The target is a bacterial cupin domain-containing protein.

Target sequence: MLERIDTPRTDKPWGYELLIAKTEVYVGKVLHVTAGQTLSLQYHERKDETIYLHHGEAVMVYHDDNGKPGECAMKPGDSFHIPPHSVHRLVAVGDCDFFEVSTPQLDDVVRLQDQYGRQGTVAP

Starting nanobody, numbered sequentially along the chain: EVQLVESGGGQVETGGSLRLSCQASGSLSSFIFVAWFRQRPGKEREFVATILGLSSEITYGSSVKGRFTISRDNAKSTVYLQMNSLKPEDTAVYYCYAKGSSSHSWGQGTQVTVSS

Here is the predicted structure of the unmutated complex.
Amino acid sequence: MLERIDTPRTDKPWGYELLIAKTEVYVGKVLHVTAGQTLSLQYHERKDETIYLHHGEAVMVYHDDNGKPGECAMKPGDSFHIPPHSVHRLVAVGDCDFFEVSTPQLDDVVRLQDQYGRQGTVAP
Amino acid sequence: EVQLVESGGGQVETGGSLRLSCQASGSLSSFIFVAWFRQRPGKEREFVATILGLSSEITYGSSVKGRFTISRDNAKSTVYLQMNSLKPEDTAVYYCYAKGSSSHSWGQGTQVTVSS
């Protein structure tokens, strides 16, 4: 059954999200992040996701398998697989559009650091 | 407060070169990135180039790739922008920007004017 669906927008301190797909088995989002904004340093307990940079310039800040801090430049076309418990943070250099695809755990976030005062919360 | 001091702007003819400098008050590796932005007359600020604090990975805006080169000197806490093959469209105020995990700073800007 083909069905037209809505794409709800959620405003965030760093920009906004569009929820473009949600089923019992997968979720798709667009994240629009304005230049210089820094998302939370966070991990997920169950959510398994991939982040793809479609437009802009960004930095992926992460912890490696030994817990050591690292960073990678992201250019349009770059992807990172982020399994559960993998600590990560997106940083926009210029205005960015990211695509996120994931398993369906939308409220599964543990914020370790947040420049917008949401540390330790699941608030949107 | 992080201080950024820019220098090297000026007037040059089409096809010419200039080198901008941005000196930071502190270690460059303490920032997530240091970047150059520019604001052309009547336009919003736009990304020019960035260099990451720890890895030194470099990214360029598409309009300057191949003509501009960003680099750094950790001993002097300085980031450079070498601008070659300049065009009138490169006329802008160039700003240095440094982003840490919880802080950021803009330089004062330096004018680059490219004449026909």

Every structure and binding outcome here is a computed prediction, not a measurement.

The first mutant combines S55T and S56G in CDR2 with Y97F and S101E in CDR3. S55 makes a backbone hydrogen bond to target E71, S56 has no lasting contact, Y97 grazes target G36, and S101 grazes target R89 and Q115. Would swapping the starting design for this mutant improve predicted binding?

Yes, and it becomes the current lead. T55 keeps the backbone bond and adds packing and another hydrogen bond to E71, which G56 brushes. F97 packs against G36, and E101 forms a salt bridge with R89. These contacts plausibly help, but no single mutation can take the credit.

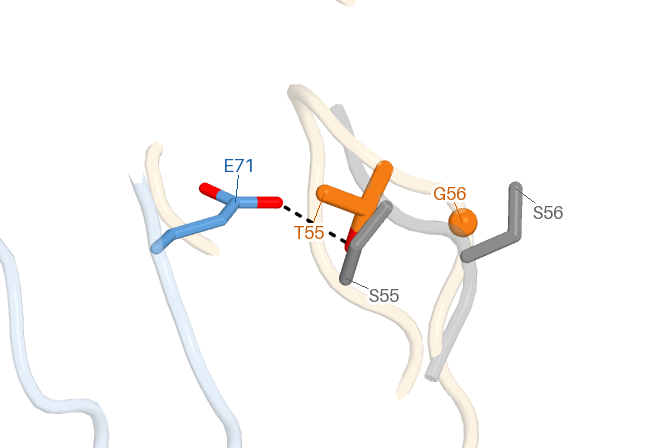
S55T and S56G beside target E71, with old side chains gray, new ones orange and target residues blue. Throughout, dashed lines are the polar contacts of just the one model drawn; a bond that most other predictions lack is treated as absent in the text.

F31, in CDR1, makes no lasting contact with the target. Does the F31L mutant lose predicted affinity?

No, it gains, and becomes the current lead. L31 makes no lasting contact either, but binder F97, K99 and H104 now pack against target A35, T38 and G36 respectively, while K99 loses its hydrogen bond to T38. The benefit may be indirect, through how the loops settle.

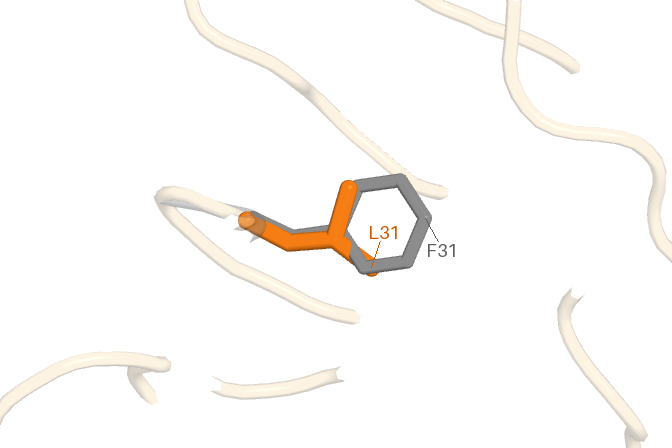
F31L, with no target residue near enough to draw.

F33 in CDR1 lies against target V91, A92 and V93. In CDR2, G53 grazes target E71, and binder E57 packs against target A73 and hydrogen-bonds to its backbone. S102 in CDR3 grazes target Q115. How is predicted binding affected by F33W, G53R, E57Y and S102Y together?

Very negatively, and the current lead stays. No reliable bound arrangement emerges. Four larger side chains may crowd the interface, though the culprit cannot be singled out.

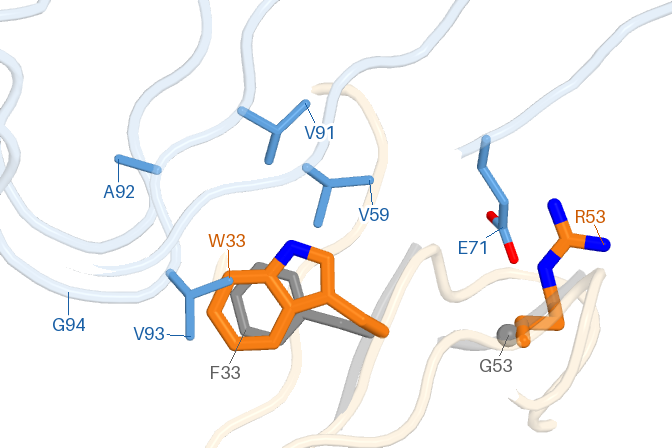
F33W and G53R laid onto the earlier pose, near target V59, E71 and V91 to G94.

H104, in CDR3, rests on target G36 and hydrogen-bonds to its backbone. After H104Q, is the binder expected to attach better?

No, about as before, so the mutation is not kept. Q104 only brushes G36, while binder K99 trades packing on target T38 for a hydrogen bond. The histidine's bond appears dispensable.

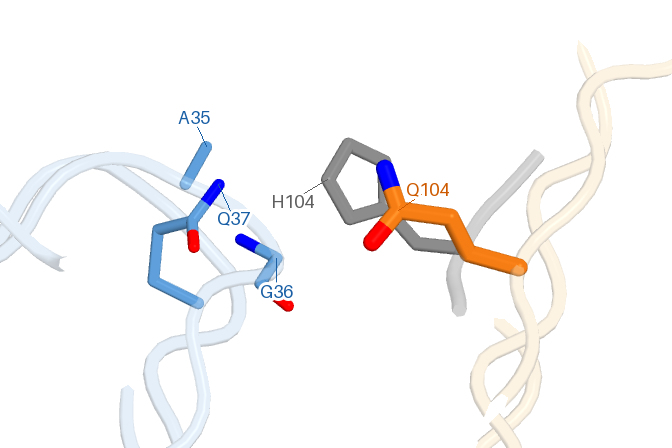
H104Q near target A35, G36 and Q37.

K99, in CDR3, packs against target G36 and T38 and hydrogen-bonds to Q115 and the G36 backbone. Would swapping the current lead for the K99Y mutant improve predicted binding?

No, it is a large setback, with no dependable pose. A rigid ring probably cannot reproduce the way lysine's flexible chain and terminal amine reach several partners.

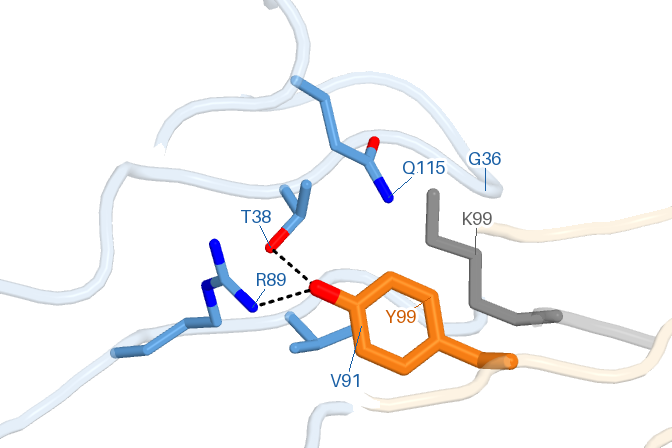
K99Y among target G36, T38, R89, V91 and Q115.

In the current lead, binder E101 only grazes target R89, Q113 and Q115. Does the E101L mutant lose predicted affinity?

Yes, a great deal. L101 still brushes R89 and Q115, but the CDR3 packing gained with F31L disappears. Leucine has no negative charge to offer R89, which may matter even without a steady salt bridge.

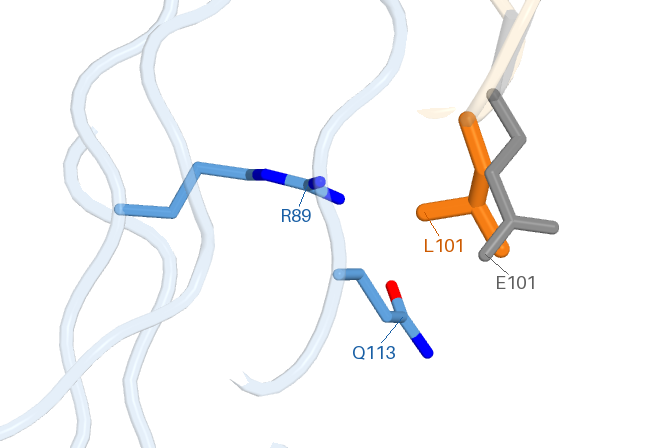
E101L near target R89 and Q113.

Binder F97 packs against target A35 and G36. How is predicted binding affected by F97Y, which restores the starting residue?

Negatively, so F97 stays. Y97 keeps G36 but loses A35, and binder K99 and H104 lose their packing on target T38 and G36. The added hydroxyl seems to suit this small, largely nonpolar spot less well than a plain ring.

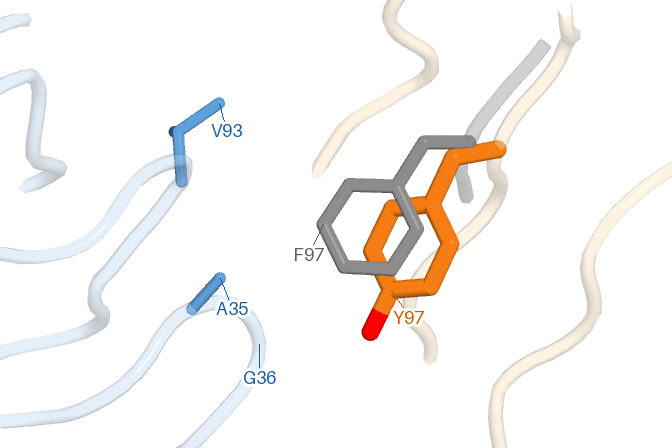
F97Y near target A35, G36 and V93.

L54, in CDR2, lies against target G70 and E71 and makes a backbone hydrogen bond to E71. After L54H, is the binder expected to attach better?

No, much less well. H54 keeps both E71 contacts but loses G70, and the CDR3 packing gained with F31L is lost too. A flat, polar ring probably fits this strand less well than branched leucine.

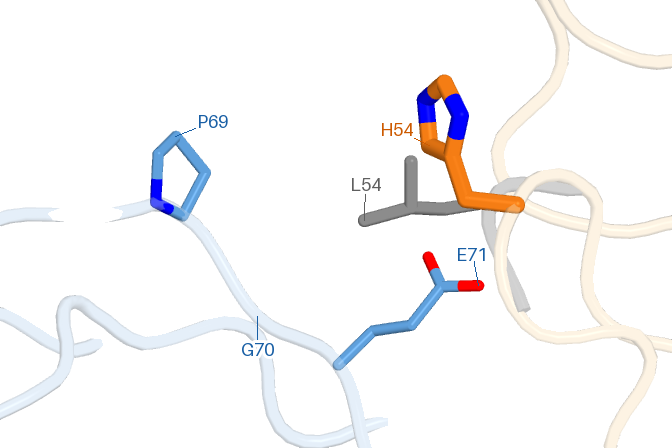
L54H beside target P69, G70 and E71.

Binder E57 packs against target A73 and hydrogen-bonds to its backbone. Would swapping the current lead for the E57W mutant improve predicted binding?

No, it is a major setback. W57 still touches A73, but the hydrogen bond is gone and CDR3 again loses packing. Glutamate can accept a bond from a backbone NH and tryptophan's side chain cannot, so extra bulk is probably a poor trade.

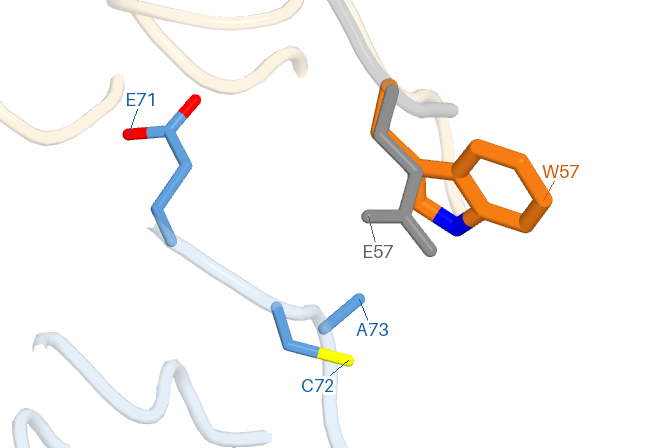
E57W beside target E71, C72 and A73.

Binder L54 contacts target G70 and E71, and F97 contacts target A35 and G36. Binder T59 and S102 graze target A73 and Q115 respectively. Does a mutant with L54F, T59S, F97V and S102G lose predicted affinity?

Yes, heavily. F54 holds E71 but loses G70, as histidine did, and S59 still grazes A73. V97 and G102 make no lasting contact. Shortened CDR3 side chains and a ring at 54 are both plausible causes, but their effects cannot be separated.

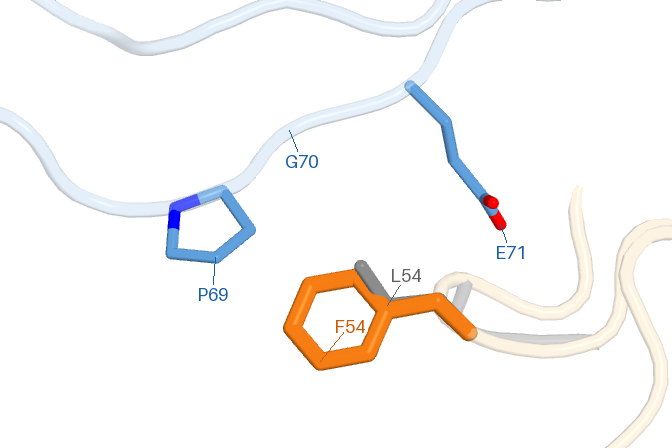
L54F beside target P69, G70 and E71.

L52, in CDR2, nestles against target V59, E71, C72 and A73. How is predicted binding affected by L52F?

Very negatively: the mutant has no convincing bound pose. Both residues are hydrophobic, so the likely problem is shape, with the larger ring overfilling a snug site.

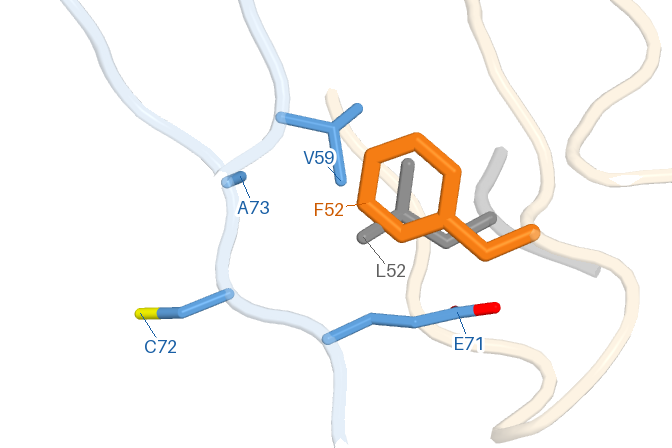
L52F among target V59, E71, C72 and A73.

Binder T55 packs against target E71 and hydrogen-bonds to it through both backbone and side chain. After T55V, is the binder expected to attach better?

No, far less well. V55 keeps the packing and backbone bond but loses the side-chain bond, and binder F97 and H104 lose some packing. Valine is nearly threonine's shape, which points to the hydroxyl as the important feature.

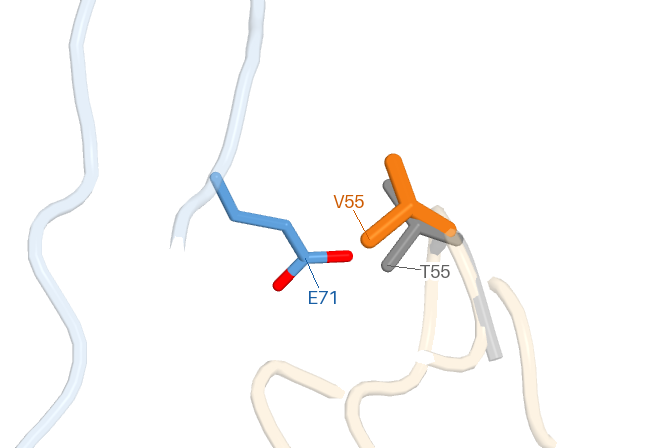
T55V beside target E71.

Binder K99 bridges target G36, T38 and Q115. Would swapping the current lead for the K99R mutant improve predicted binding?

No, it is a severe setback, again without a reliable pose. Positive charge alone is evidently not enough. Arginine and tyrosine both end in broad, flat groups, so the site probably needs lysine's slimmer tip.

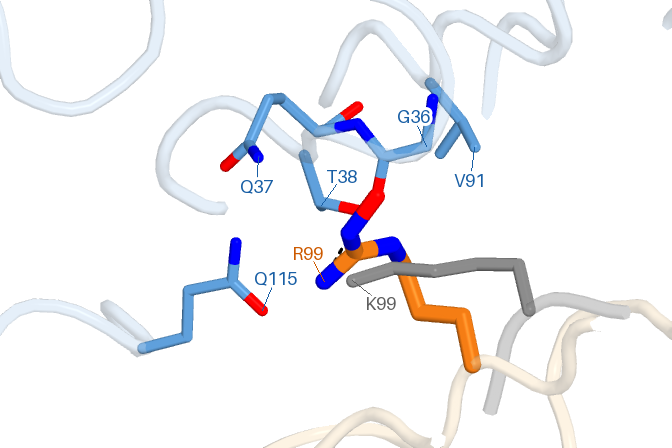
K99R among target G36, Q37, T38, V91 and Q115.

Binder G56 just brushes target E71. Does the G56S mutant, a return to the starting residue, lose predicted affinity?

No, it is preserved, and the current lead keeps G56. S56 brushes E71 in the same way, suggesting that S56G contributed little to the first mutant's gain.

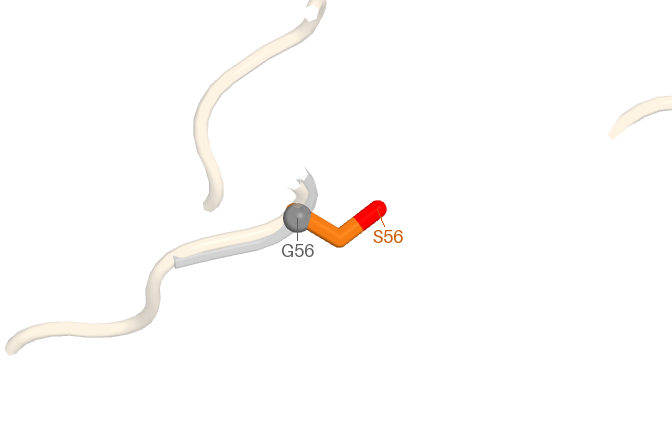
G56S, with no target residue close enough to show.

Binder G53 grazes target E71, T55 bonds to it twice, F97 packs against target A35 and G36, and S102 grazes target Q115. How is predicted binding affected by G53S, T55S, F97Y and S102Y together?

Very negatively. S53 gains a backbone bond to E71, but S55 lacks threonine's extra bond, Y97 loses A35, and Y102 finds no steady partner. F97Y is unfavorable alone and T55S may add to the loss, although this mutant cannot apportion the blame.

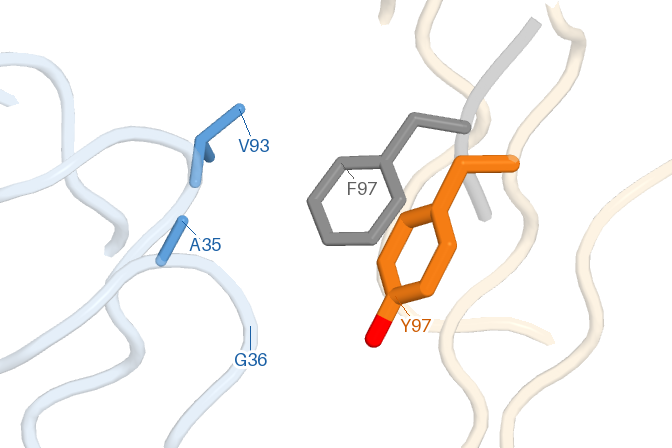
F97Y, one of this mutant's mutations, near target A35, G36 and V93.

Binder H104 packs against target G36 and bonds to its backbone. After H104K, is the binder expected to attach better?

No, about the same, so H104 remains. K104 still packs against G36 and bonds to the backbone of target A35 instead. Together with H104Q, this suggests a position tolerant of different polar side chains.

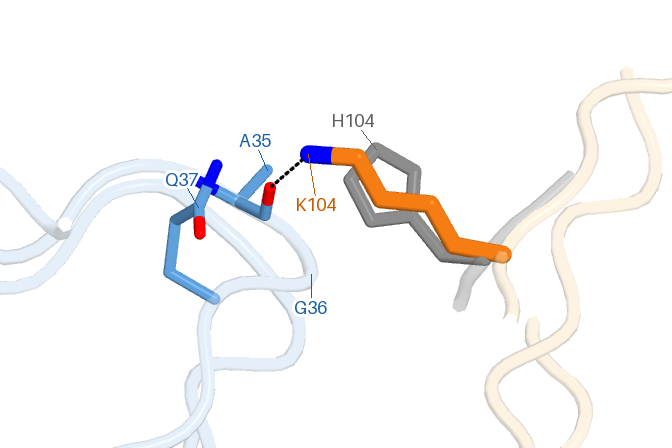
H104K near target A35, G36 and Q37.

Binder S102 makes only glancing contact with target Q115. Would swapping the current lead for the S102Y mutant improve predicted binding?

Yes, and it becomes the current lead. Y102 packs against Q115, while binder E101 gains a backbone hydrogen bond to target R89 and shows a salt bridge to it. The ring probably covers surface that serine cannot reach and steadies the loop. The two unfavorable combinations containing S102Y therefore hid a mutation that helps alone.

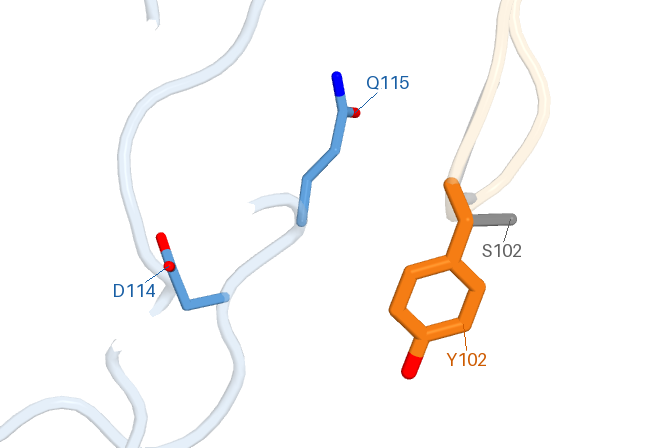
S102Y beside target D114 and Q115.

The best design overall carries F31L, S55T, S56G, Y97F, S101E and S102Y. It has a confidently modelled interface and is predicted to bind far better than the start.

Final sequence: EVQLVESGGGQVETGGSLRLSCQASGSLSSLIFVAWFRQRPGKEREFVATILGLTGEITYGSSVKGRFTISRDNAKSTVYLQMNSLKPEDTAVYYCFAKGEYSHSWGQGTQVTVSS

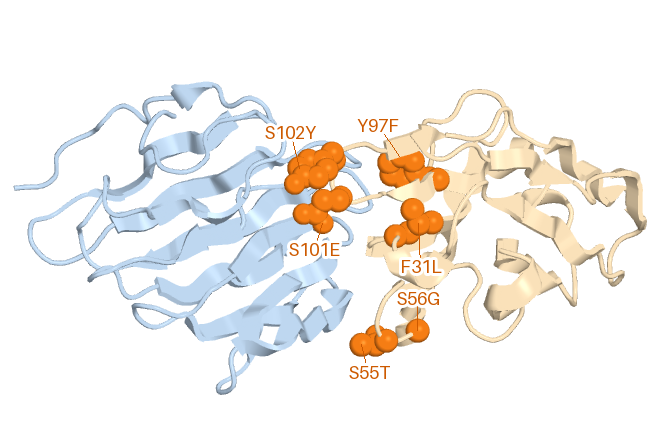
The final complex, with the target pale blue, the binder pale orange and side chains that differ from the start as orange spheres.

The predictions favor a binder that covers the target's V91 to G94 stretch with hydrophobic side chains, here I32, F33, F37 and F47, though none of these was tested alone. Along the target's P69 to A73 strand, they favor leucines at binder positions 52 and 54, threonine at 55 to bond with E71, and glutamate at 57 to bond with the A73 backbone.

In CDR3, they favor phenylalanine at 97 against target A35 and G36, lysine at 99 between target G36, T38 and Q115, glutamate at 101 facing target R89, and tyrosine at 102 against Q115. Binder positions 56 and 104 tolerate the alternatives tried, and leucine is preferred to phenylalanine at 31 despite making no steady contact. The models argue against rings at 52, 54 and 57, bulkier groups at 99, a hydroxyl on the ring at 97, and nonpolar replacements at 55 or 101.